User: The target is a DUF2835 domain-containing protein from Gammaproteobacteria.

Target sequence: MSENEYHFSLNLSAAEYMQYYQGSAQSVVVTTYQGLRVKFPASALRPYVSEGGVHGQFVLLTDANNKMRDLRRI

Starting nanobody, numbered sequentially: QVQLVESGGGSVQAGGSLRLSCAASGQTFSIKMLGWFRQAPGKEREGVAALMTSRGKTYYADSVKGRFTVSLDNAKNTVYLQMNSLKPEDTALYYCAADPYVVLNVFDPSMYEYWGQGTQVTVSA

Backbone model:
Amino acid sequence: MSENEYHFSLNLSAAEYMQYYQGSAQSVVVTTYQGLRVKFPASALRPYVSEGGVHGQFVLLTDANNKMRDLRRI
Amino acid sequence: QVQLVESGGGSVQAGGSLRLSCAASGQTFSIKMLGWFRQAPGKEREGVAALMTSRGKTYYADSVKGRFTVSLDNAKNTVYLQMNSLKPEDTALYYCAADPYVVLNVFDPSMYEYWGQGTQVTVSA
């Protein structure tokens, strides 16, 4: 399985998430546990949005061209 | 703020080679992702190659793998696209793009903040 993994935590209020979703390019930036600043579409977090925002530890899987394959809360 | 200027385009016979340059100026130390895109008349802009500056990792569209090479000269703040074994279907306006973050979906043009104005490549049969 030829995949890349990006591991990060999020603790966003609902208002903070909406700023990303409504912002330019509709993107969110996360910092991985290894310190990389990684940008991806904010819509990928939608399944994890609740009244309290977006919270938890996540793994994001990509293919060899860094195309997003899956985003999982762990 | 970053400014990008492409050069090196031109006309070439099929099978030939060209090297494109993209000179970056401004706050270039902040750039984490560089990309080359192209747009042929009547088609959508498509990603061709990309480079993650922190690790030198490169990415290529299937249509150009083995023929195109992206590289970066940090001293000159210039990214290059070496295009070999050119085909008529490579004819397009080629754009340089950059972003201050490591971009996922590296061939999605909406993920890049900074763009050049493009340089034309024409490959005749």

All structures and binding effects here are computed estimates that only experiments could confirm.

The binder's Asn105, in CDR3, hydrogen-bonds to the backbone of target Asn66 and Met68 and rests against Lys67. Does the binder attach better after asparagine 105 to aspartate?

Expert: Yes, it is predicted to attach better, and becomes the current lead. Asp105 loses those hydrogen bonds but stays against target Lys67, whose positive charge may favor an acidic neighbor.

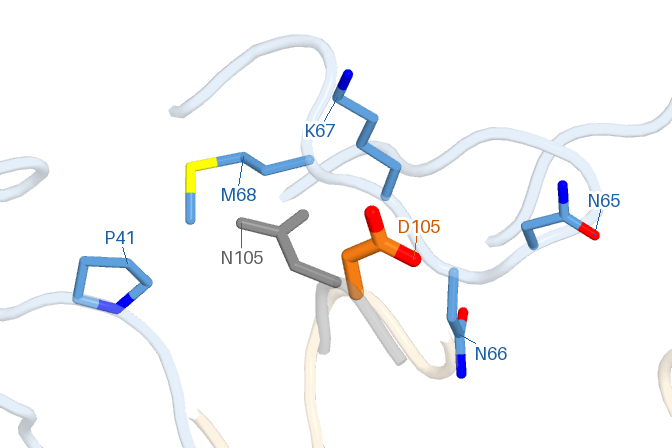
Asparagine 105 to aspartate near Asn66, Lys67 and Met68, with the old side chain gray, the new orange and target residues blue. The close-ups each come from a single predicted structure, whose polar contacts are dashed; the description keeps to bonds found in a majority of the models.

User: Asp99 in CDR3 forms a salt bridge with target Lys39. How does binding shift with aspartate 99 to glutamine?

Expert: Predicted binding shifts sharply downward. Gln99 finds no lasting contact, and binder residues 102 and 104 lose their backbone bonds to Lys39. The charge pair probably anchors the loop.

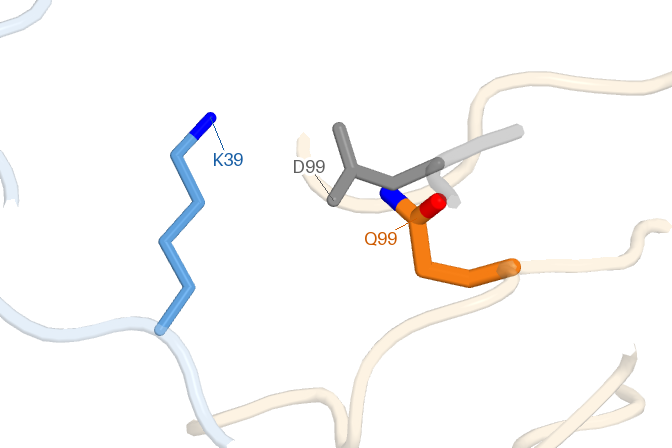
Aspartate 99 to glutamine, with target Lys39.

User: Phe107 in CDR3 lies against target Asn65. What does phenylalanine 107 to leucine do to affinity?

Expert: It leaves predicted affinity about unchanged, so Phe107 stays. Leucine only grazes Asn65, suggesting that the ring's contact contributes little.

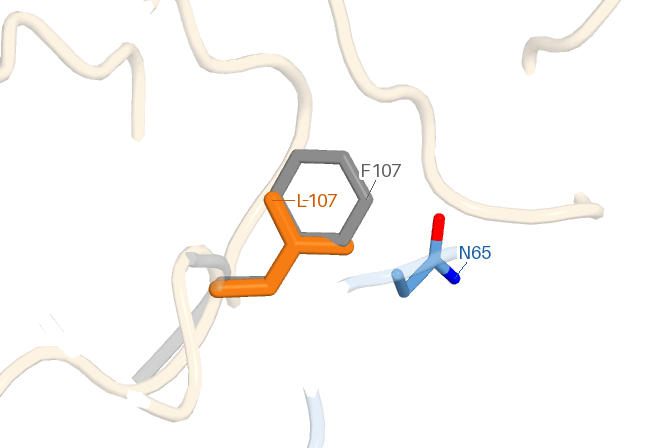
Phenylalanine 107 to leucine, with target Asn65.

User: Val102 in CDR3 touches target Leu36 and Val38 and pairs its backbone with Arg37 and Lys39. Is attachment better after valine 102 to leucine?

Expert: No, it is modelled about as before. Leucine keeps the pairing and the Val38 contact but loses Leu36, so its extra carbon seems to add nothing useful.

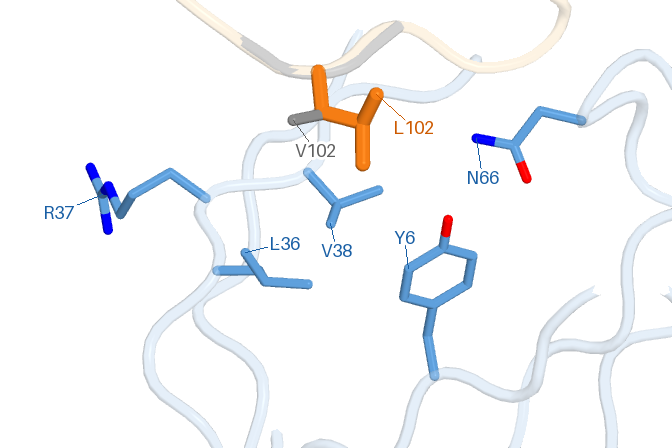
Valine 102 to leucine, with target Leu36, Arg37 and Val38.

User: Lys32 in CDR1 has no stable target contact, while Val102 sits on that same target strand. How does binding shift with lysine 32 to glutamate plus valine 102 to isoleucine?

Expert: It shifts upward in the predictions, and both edits join the current lead. Ile102 retains valine's contacts and reaches target Tyr6, while Glu32 makes no steady contact. Fuller hydrophobic packing could explain the gain, but so could the altered charge, and neither edit is isolated.

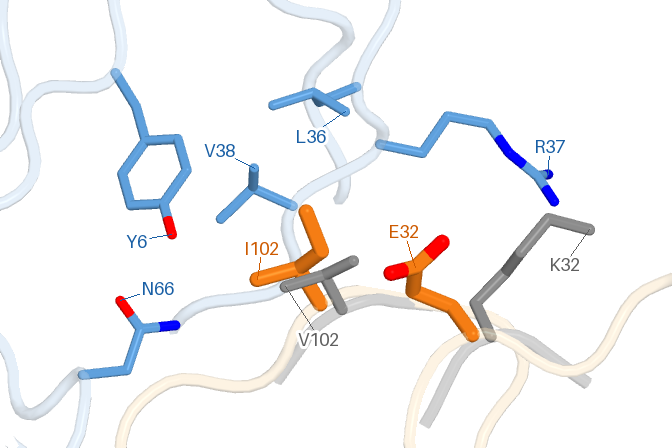
Valine 102 to isoleucine and lysine 32 to glutamate, with target Tyr6, Leu36 and Val38.

User: Val103 in CDR3 hydrogen-bonds through its backbone to target Asn66. What does valine 103 to isoleucine do to affinity?

Expert: Computed affinity stays about level, and valine remains. Isoleucine makes the same backbone bond, which presumably depends little on the side chain.

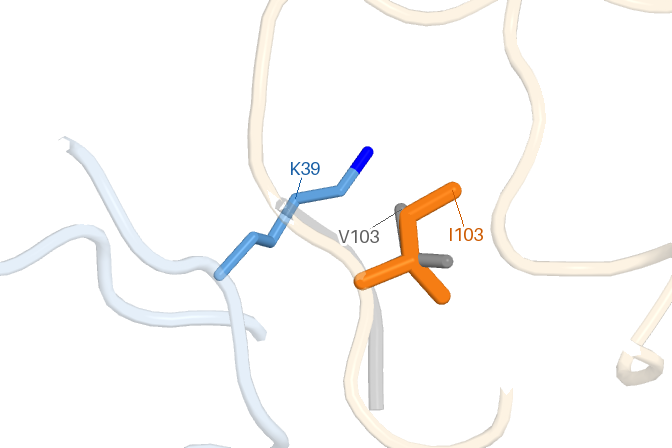
Valine 103 to isoleucine, with target Lys39.

User: Tyr59 in CDR2 covers target Ala64, Asn65 and Asn66, and Ile102 contacts target Tyr6, Leu36 and Val38. Does the binder attach better after tyrosine 59 to leucine plus isoleucine 102 to methionine?

Expert: No, it is expected to attach far less well. Leu59 reaches only Asn65, and Met102 keeps isoleucine's partners. Binder Val103 and Val106 lose contacts with target Asn66 and Asn65, respectively. A looser hold on that loop may be the cost, though either edit could be responsible.

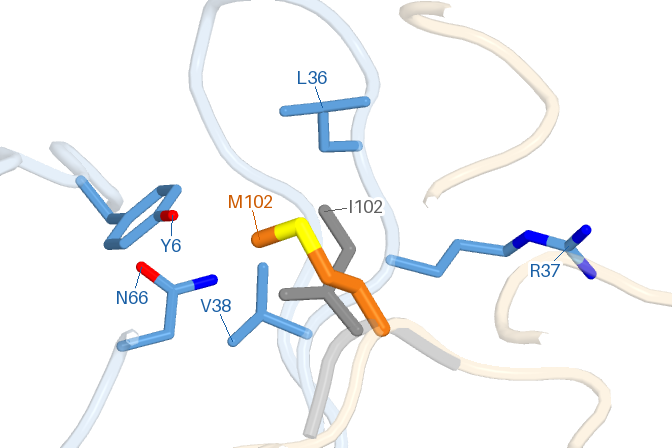
Isoleucine 102 to methionine, with target Tyr6, Leu36 and Val38.

User: Met111 in CDR3 leans on target Lys39 and bonds to it through the backbone. How does binding shift with methionine 111 to glutamine?

Expert: Modelled binding shifts upward, making this candidate the current lead. Gln111 keeps only the backbone bond, so the contacts don't explain the gain. A polar side chain may simply sit more comfortably beside the charged lysine.

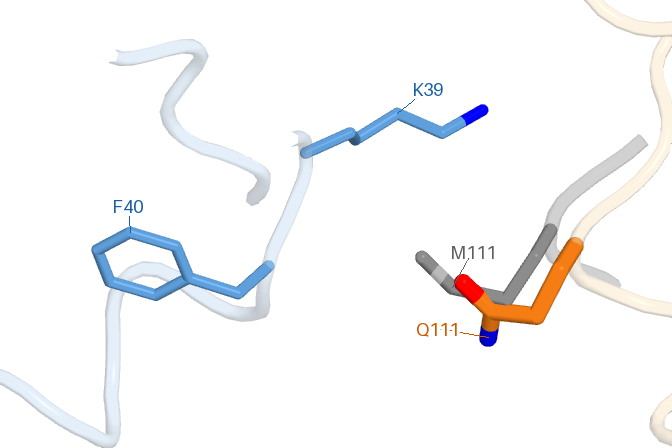
Methionine 111 to glutamine, with target Lys39 and Phe40.

User: Met52 in CDR2 brushes target Tyr6 and Asn66. Asp105 now pairs its backbone with target Asn66 and touches Lys67. What does methionine 52 to tyrosine plus aspartate 105 to serine do to affinity?

Expert: The pair lowers predicted affinity greatly. Tyr52 gains a hydrogen bond to Asn66, but Ser105 only skims target Pro41 and Asn66, and binder Ile102 and Leu104 each lose a hydrophobic contact. Added bulk, lost charge or both may unsettle CDR3.

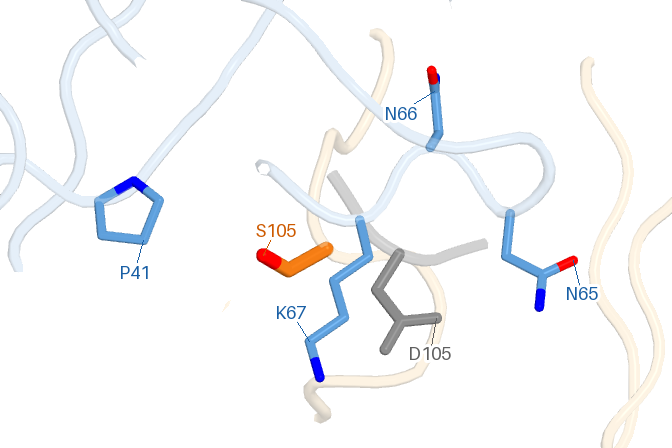
Aspartate 105 to serine, with target Pro41, Asn66 and Lys67.

User: Ser30 in CDR1 is only just in reach of target Arg37. Is attachment better after serine 30 to arginine?

Expert: No, the prediction is about as before, and serine stays. Arginine's contact is equally faint, suggesting a peripheral position.

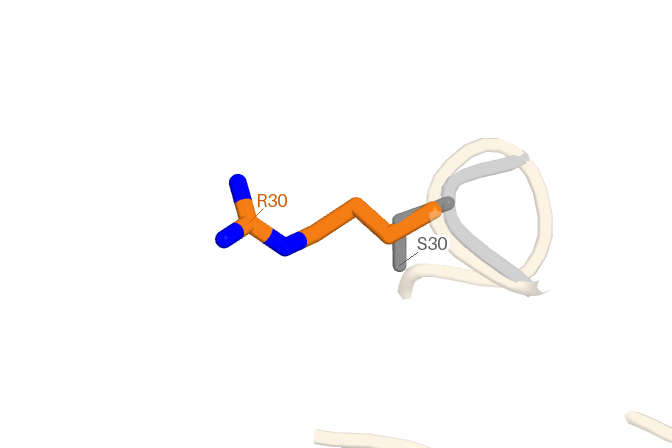
Serine 30 to arginine, with no target residue near enough to draw.

User: Ile102 nestles against target Tyr6, Leu36 and Val38, and Leu104 in CDR3 against target Val38, Phe40, Leu60 and Met68. How does binding shift with isoleucine 102 to glutamine plus leucine 104 to proline?

Expert: Computed binding shifts steeply downward. Gln102 hydrogen-bonds to Tyr6 but leaves Leu36, while Pro104 touches only Lys39 and Phe40. Binder Asp105 also loses its backbone pairing. Together, a polar residue and a short, rigid one probably cover this hydrophobic patch poorly.

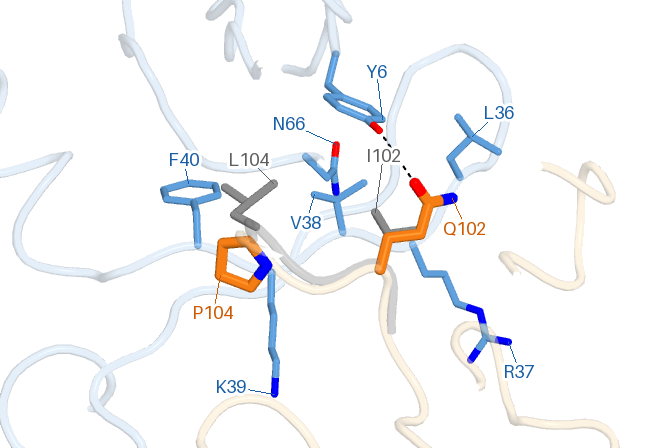
Isoleucine 102 to glutamine and leucine 104 to proline, with target Tyr6, Val38, Lys39 and Phe40.

User: Met52 lightly touches target Tyr6 and Asn66. What does methionine 52 to phenylalanine do to affinity?

Expert: It lowers predicted affinity. Phe52 makes no lasting contact, and binder Ile102 loses target Tyr6, as it does in the Tyr52 candidate. An aromatic ring here may disturb the neighboring packing.

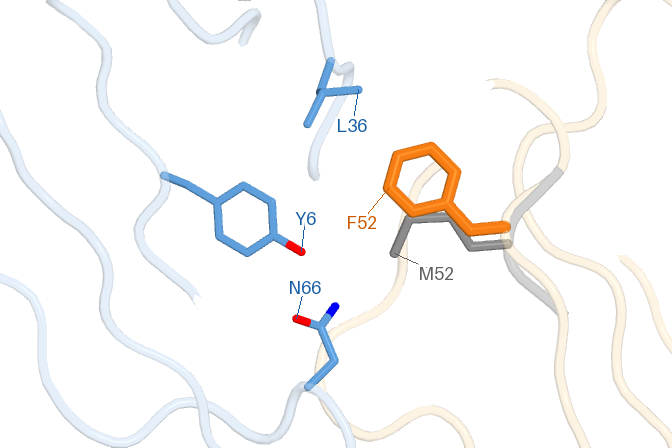
Methionine 52 to phenylalanine, with target Tyr6, Leu36 and Asn66.

User: Ser30 grazes target Arg37, while Val106 in CDR3 rests on target Asn65 and pairs with its backbone. Does the binder attach better after serine 30 to glutamine plus valine 106 to threonine?

Expert: No, it is predicted to attach less well. Gln30 remains marginal. Thr106 keeps the pairing but trades packing for another hydrogen bond to Asn65, and binder Ile102, Val103 and Leu104 each lose a contact while Leu104 gains others. Since position 30 tolerates arginine, threonine is the likelier cause, though it isn't isolated.

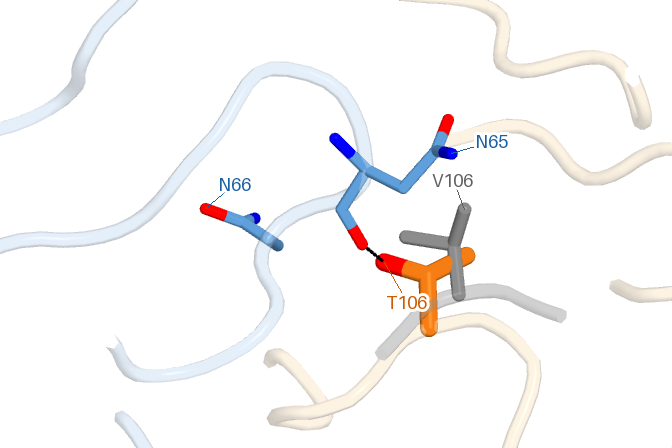
Valine 106 to threonine, with target Asn65 and Asn66.

User: Val103 and Asp105 both bond to target Asn66 through their backbones, and Asp105 touches Lys67. How does binding shift with valine 103 to isoleucine plus aspartate 105 to asparagine?

Expert: It shifts downward in the predictions, although both positions keep their contacts. Ile103 alone is neutral in an earlier candidate, which points to the lost negative charge beside Lys67.

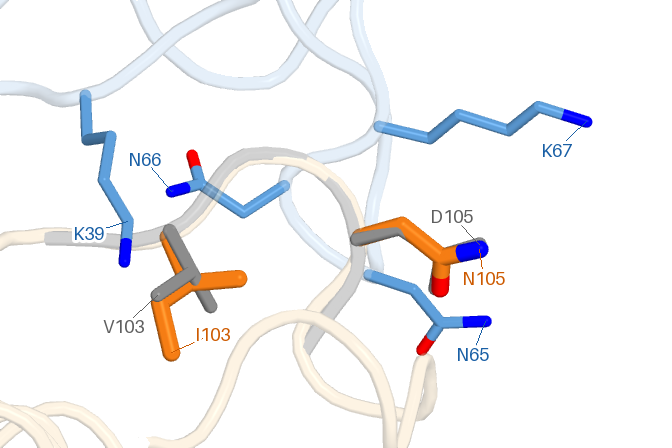
Aspartate 105 to asparagine and valine 103 to isoleucine, with target Lys39, Asn66 and Lys67.

User: In the current lead, Tyr59 lies on target Ala64 and Asn65. What does tyrosine 59 to valine do to affinity?

Expert: It leaves expected affinity about unchanged. Val59 touches only Asn65, while binder Arg55 gains hydrogen bonds to target Asn4 and Tyr6, perhaps compensating. The ring appears dispensable, but the lead keeps it.

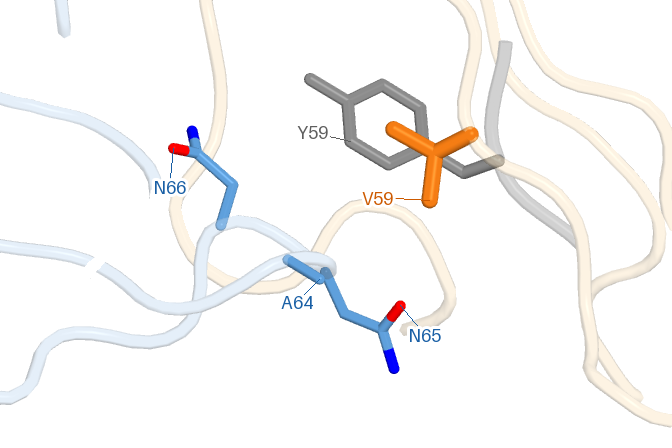
Tyrosine 59 to valine, with target Ala64, Asn65 and Asn66.

User: From that same Tyr59, against target Ala64 and Asn65, is attachment better after tyrosine 59 to arginine?

Expert: No, it is modelled about as before. Arg59 hydrogen-bonds to Asn65 and the Ala64 backbone without any net gain, perhaps because water competes for these groups. Such tolerance casts suspicion on Met102 in the earlier pair with Leu59, without settling it.

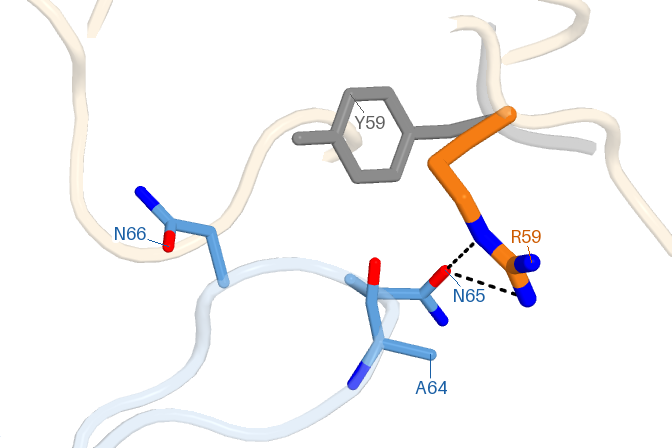
Tyrosine 59 to arginine, with target Ala64, Asn65 and Asn66.

User: Ile102 contacts target Tyr6, Leu36 and Val38, and Val106 holds target Asn65. How does binding shift with isoleucine 102 to leucine plus valine 106 to serine?

Expert: Predicted binding shifts far downward. Leu102 loses Leu36, and Ser106 gives up the backbone pairing, only brushing Asn65 and Asn66. Both edits remove a beta-branched side chain, a shape that favors an extended backbone. Leucine matches valine at 102 earlier, so serine may account for much of the drop, but that is an inference.

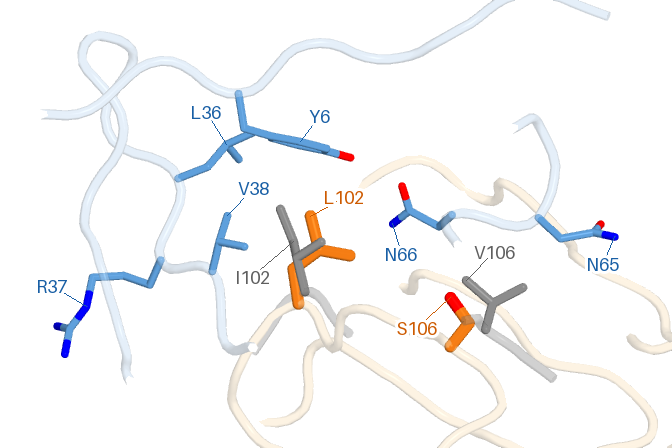
Isoleucine 102 to leucine and valine 106 to serine, with target Leu36, Val38 and Asn65.

User: Asp105 pairs with target Asn66 and lies against Lys67. What does aspartate 105 to serine do to affinity by itself?

Expert: It lowers computed affinity. Ser105 keeps both contacts, though binder Leu104 loses target Val38. As with asparagine, the missing charge is a plausible cause. The drop is smaller than with Tyr52 included, suggesting that tyrosine adds its own penalty.

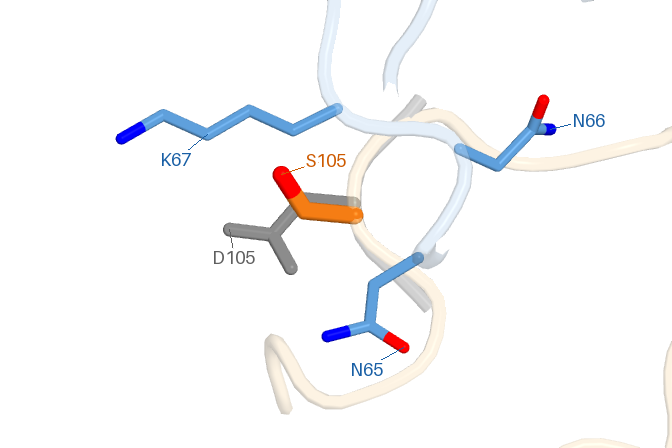
Aspartate 105 to serine, with target Asn65, Asn66 and Lys67.

User: Which design is best overall, and what does this target want from a binder?

Expert: The best combines lysine 32 to glutamate, valine 102 to isoleucine, asparagine 105 to aspartate and methionine 111 to glutamine. It is predicted to bind far better than the starting nanobody, with a confidently modelled interface.

Its sequence: QVQLVESGGGSVQAGGSLRLSCAASGQTFSIEMLGWFRQAPGKEREGVAALMTSRGKTYYADSVKGRFTVSLDNAKNTVYLQMNSLKPEDTALYYCAADPYIVLDVFDPSQYEYWGQGTQVTVSA

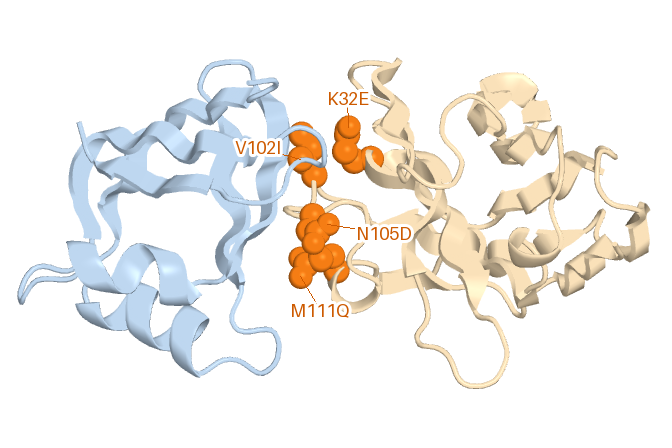
The final complex, with the target pale blue, the binder pale orange and the changed side chains as orange spheres.

The predictions favor a CDR3 that pairs its backbone with the target's strand at Arg37 and Lys39 and its loop at Asn65 and Asn66. They favor acidic residues near the target's lysines: Asp99 bridging to Lys39, and Asp105 beside Lys67. Polar Gln111 is preferred to methionine next to Lys39.

Hydrophobic side chains appear to carry the center, with binder Ile102 on target Tyr6, Leu36 and Val38, Leu104 on Val38, Phe40, Leu60 and Met68, and Val106 on Asn65. The evidence for these three comes mostly from paired edits, and Ile102 shares its gain with Glu32. Binder Tyr101 lies across target Val29, Arg37 and Lys39, but is never varied. Binder positions 30, 59, 103 and 107 tolerate the single edits tried.

The predictions disfavor neutralizing 99 or 105 and placing an aromatic ring at 52. Less certainly, they disfavor methionine or glutamine at 102, proline at 104, and serine or threonine at 106. An extra hydrogen bond at the expense of packing brings no predicted gain in these candidates.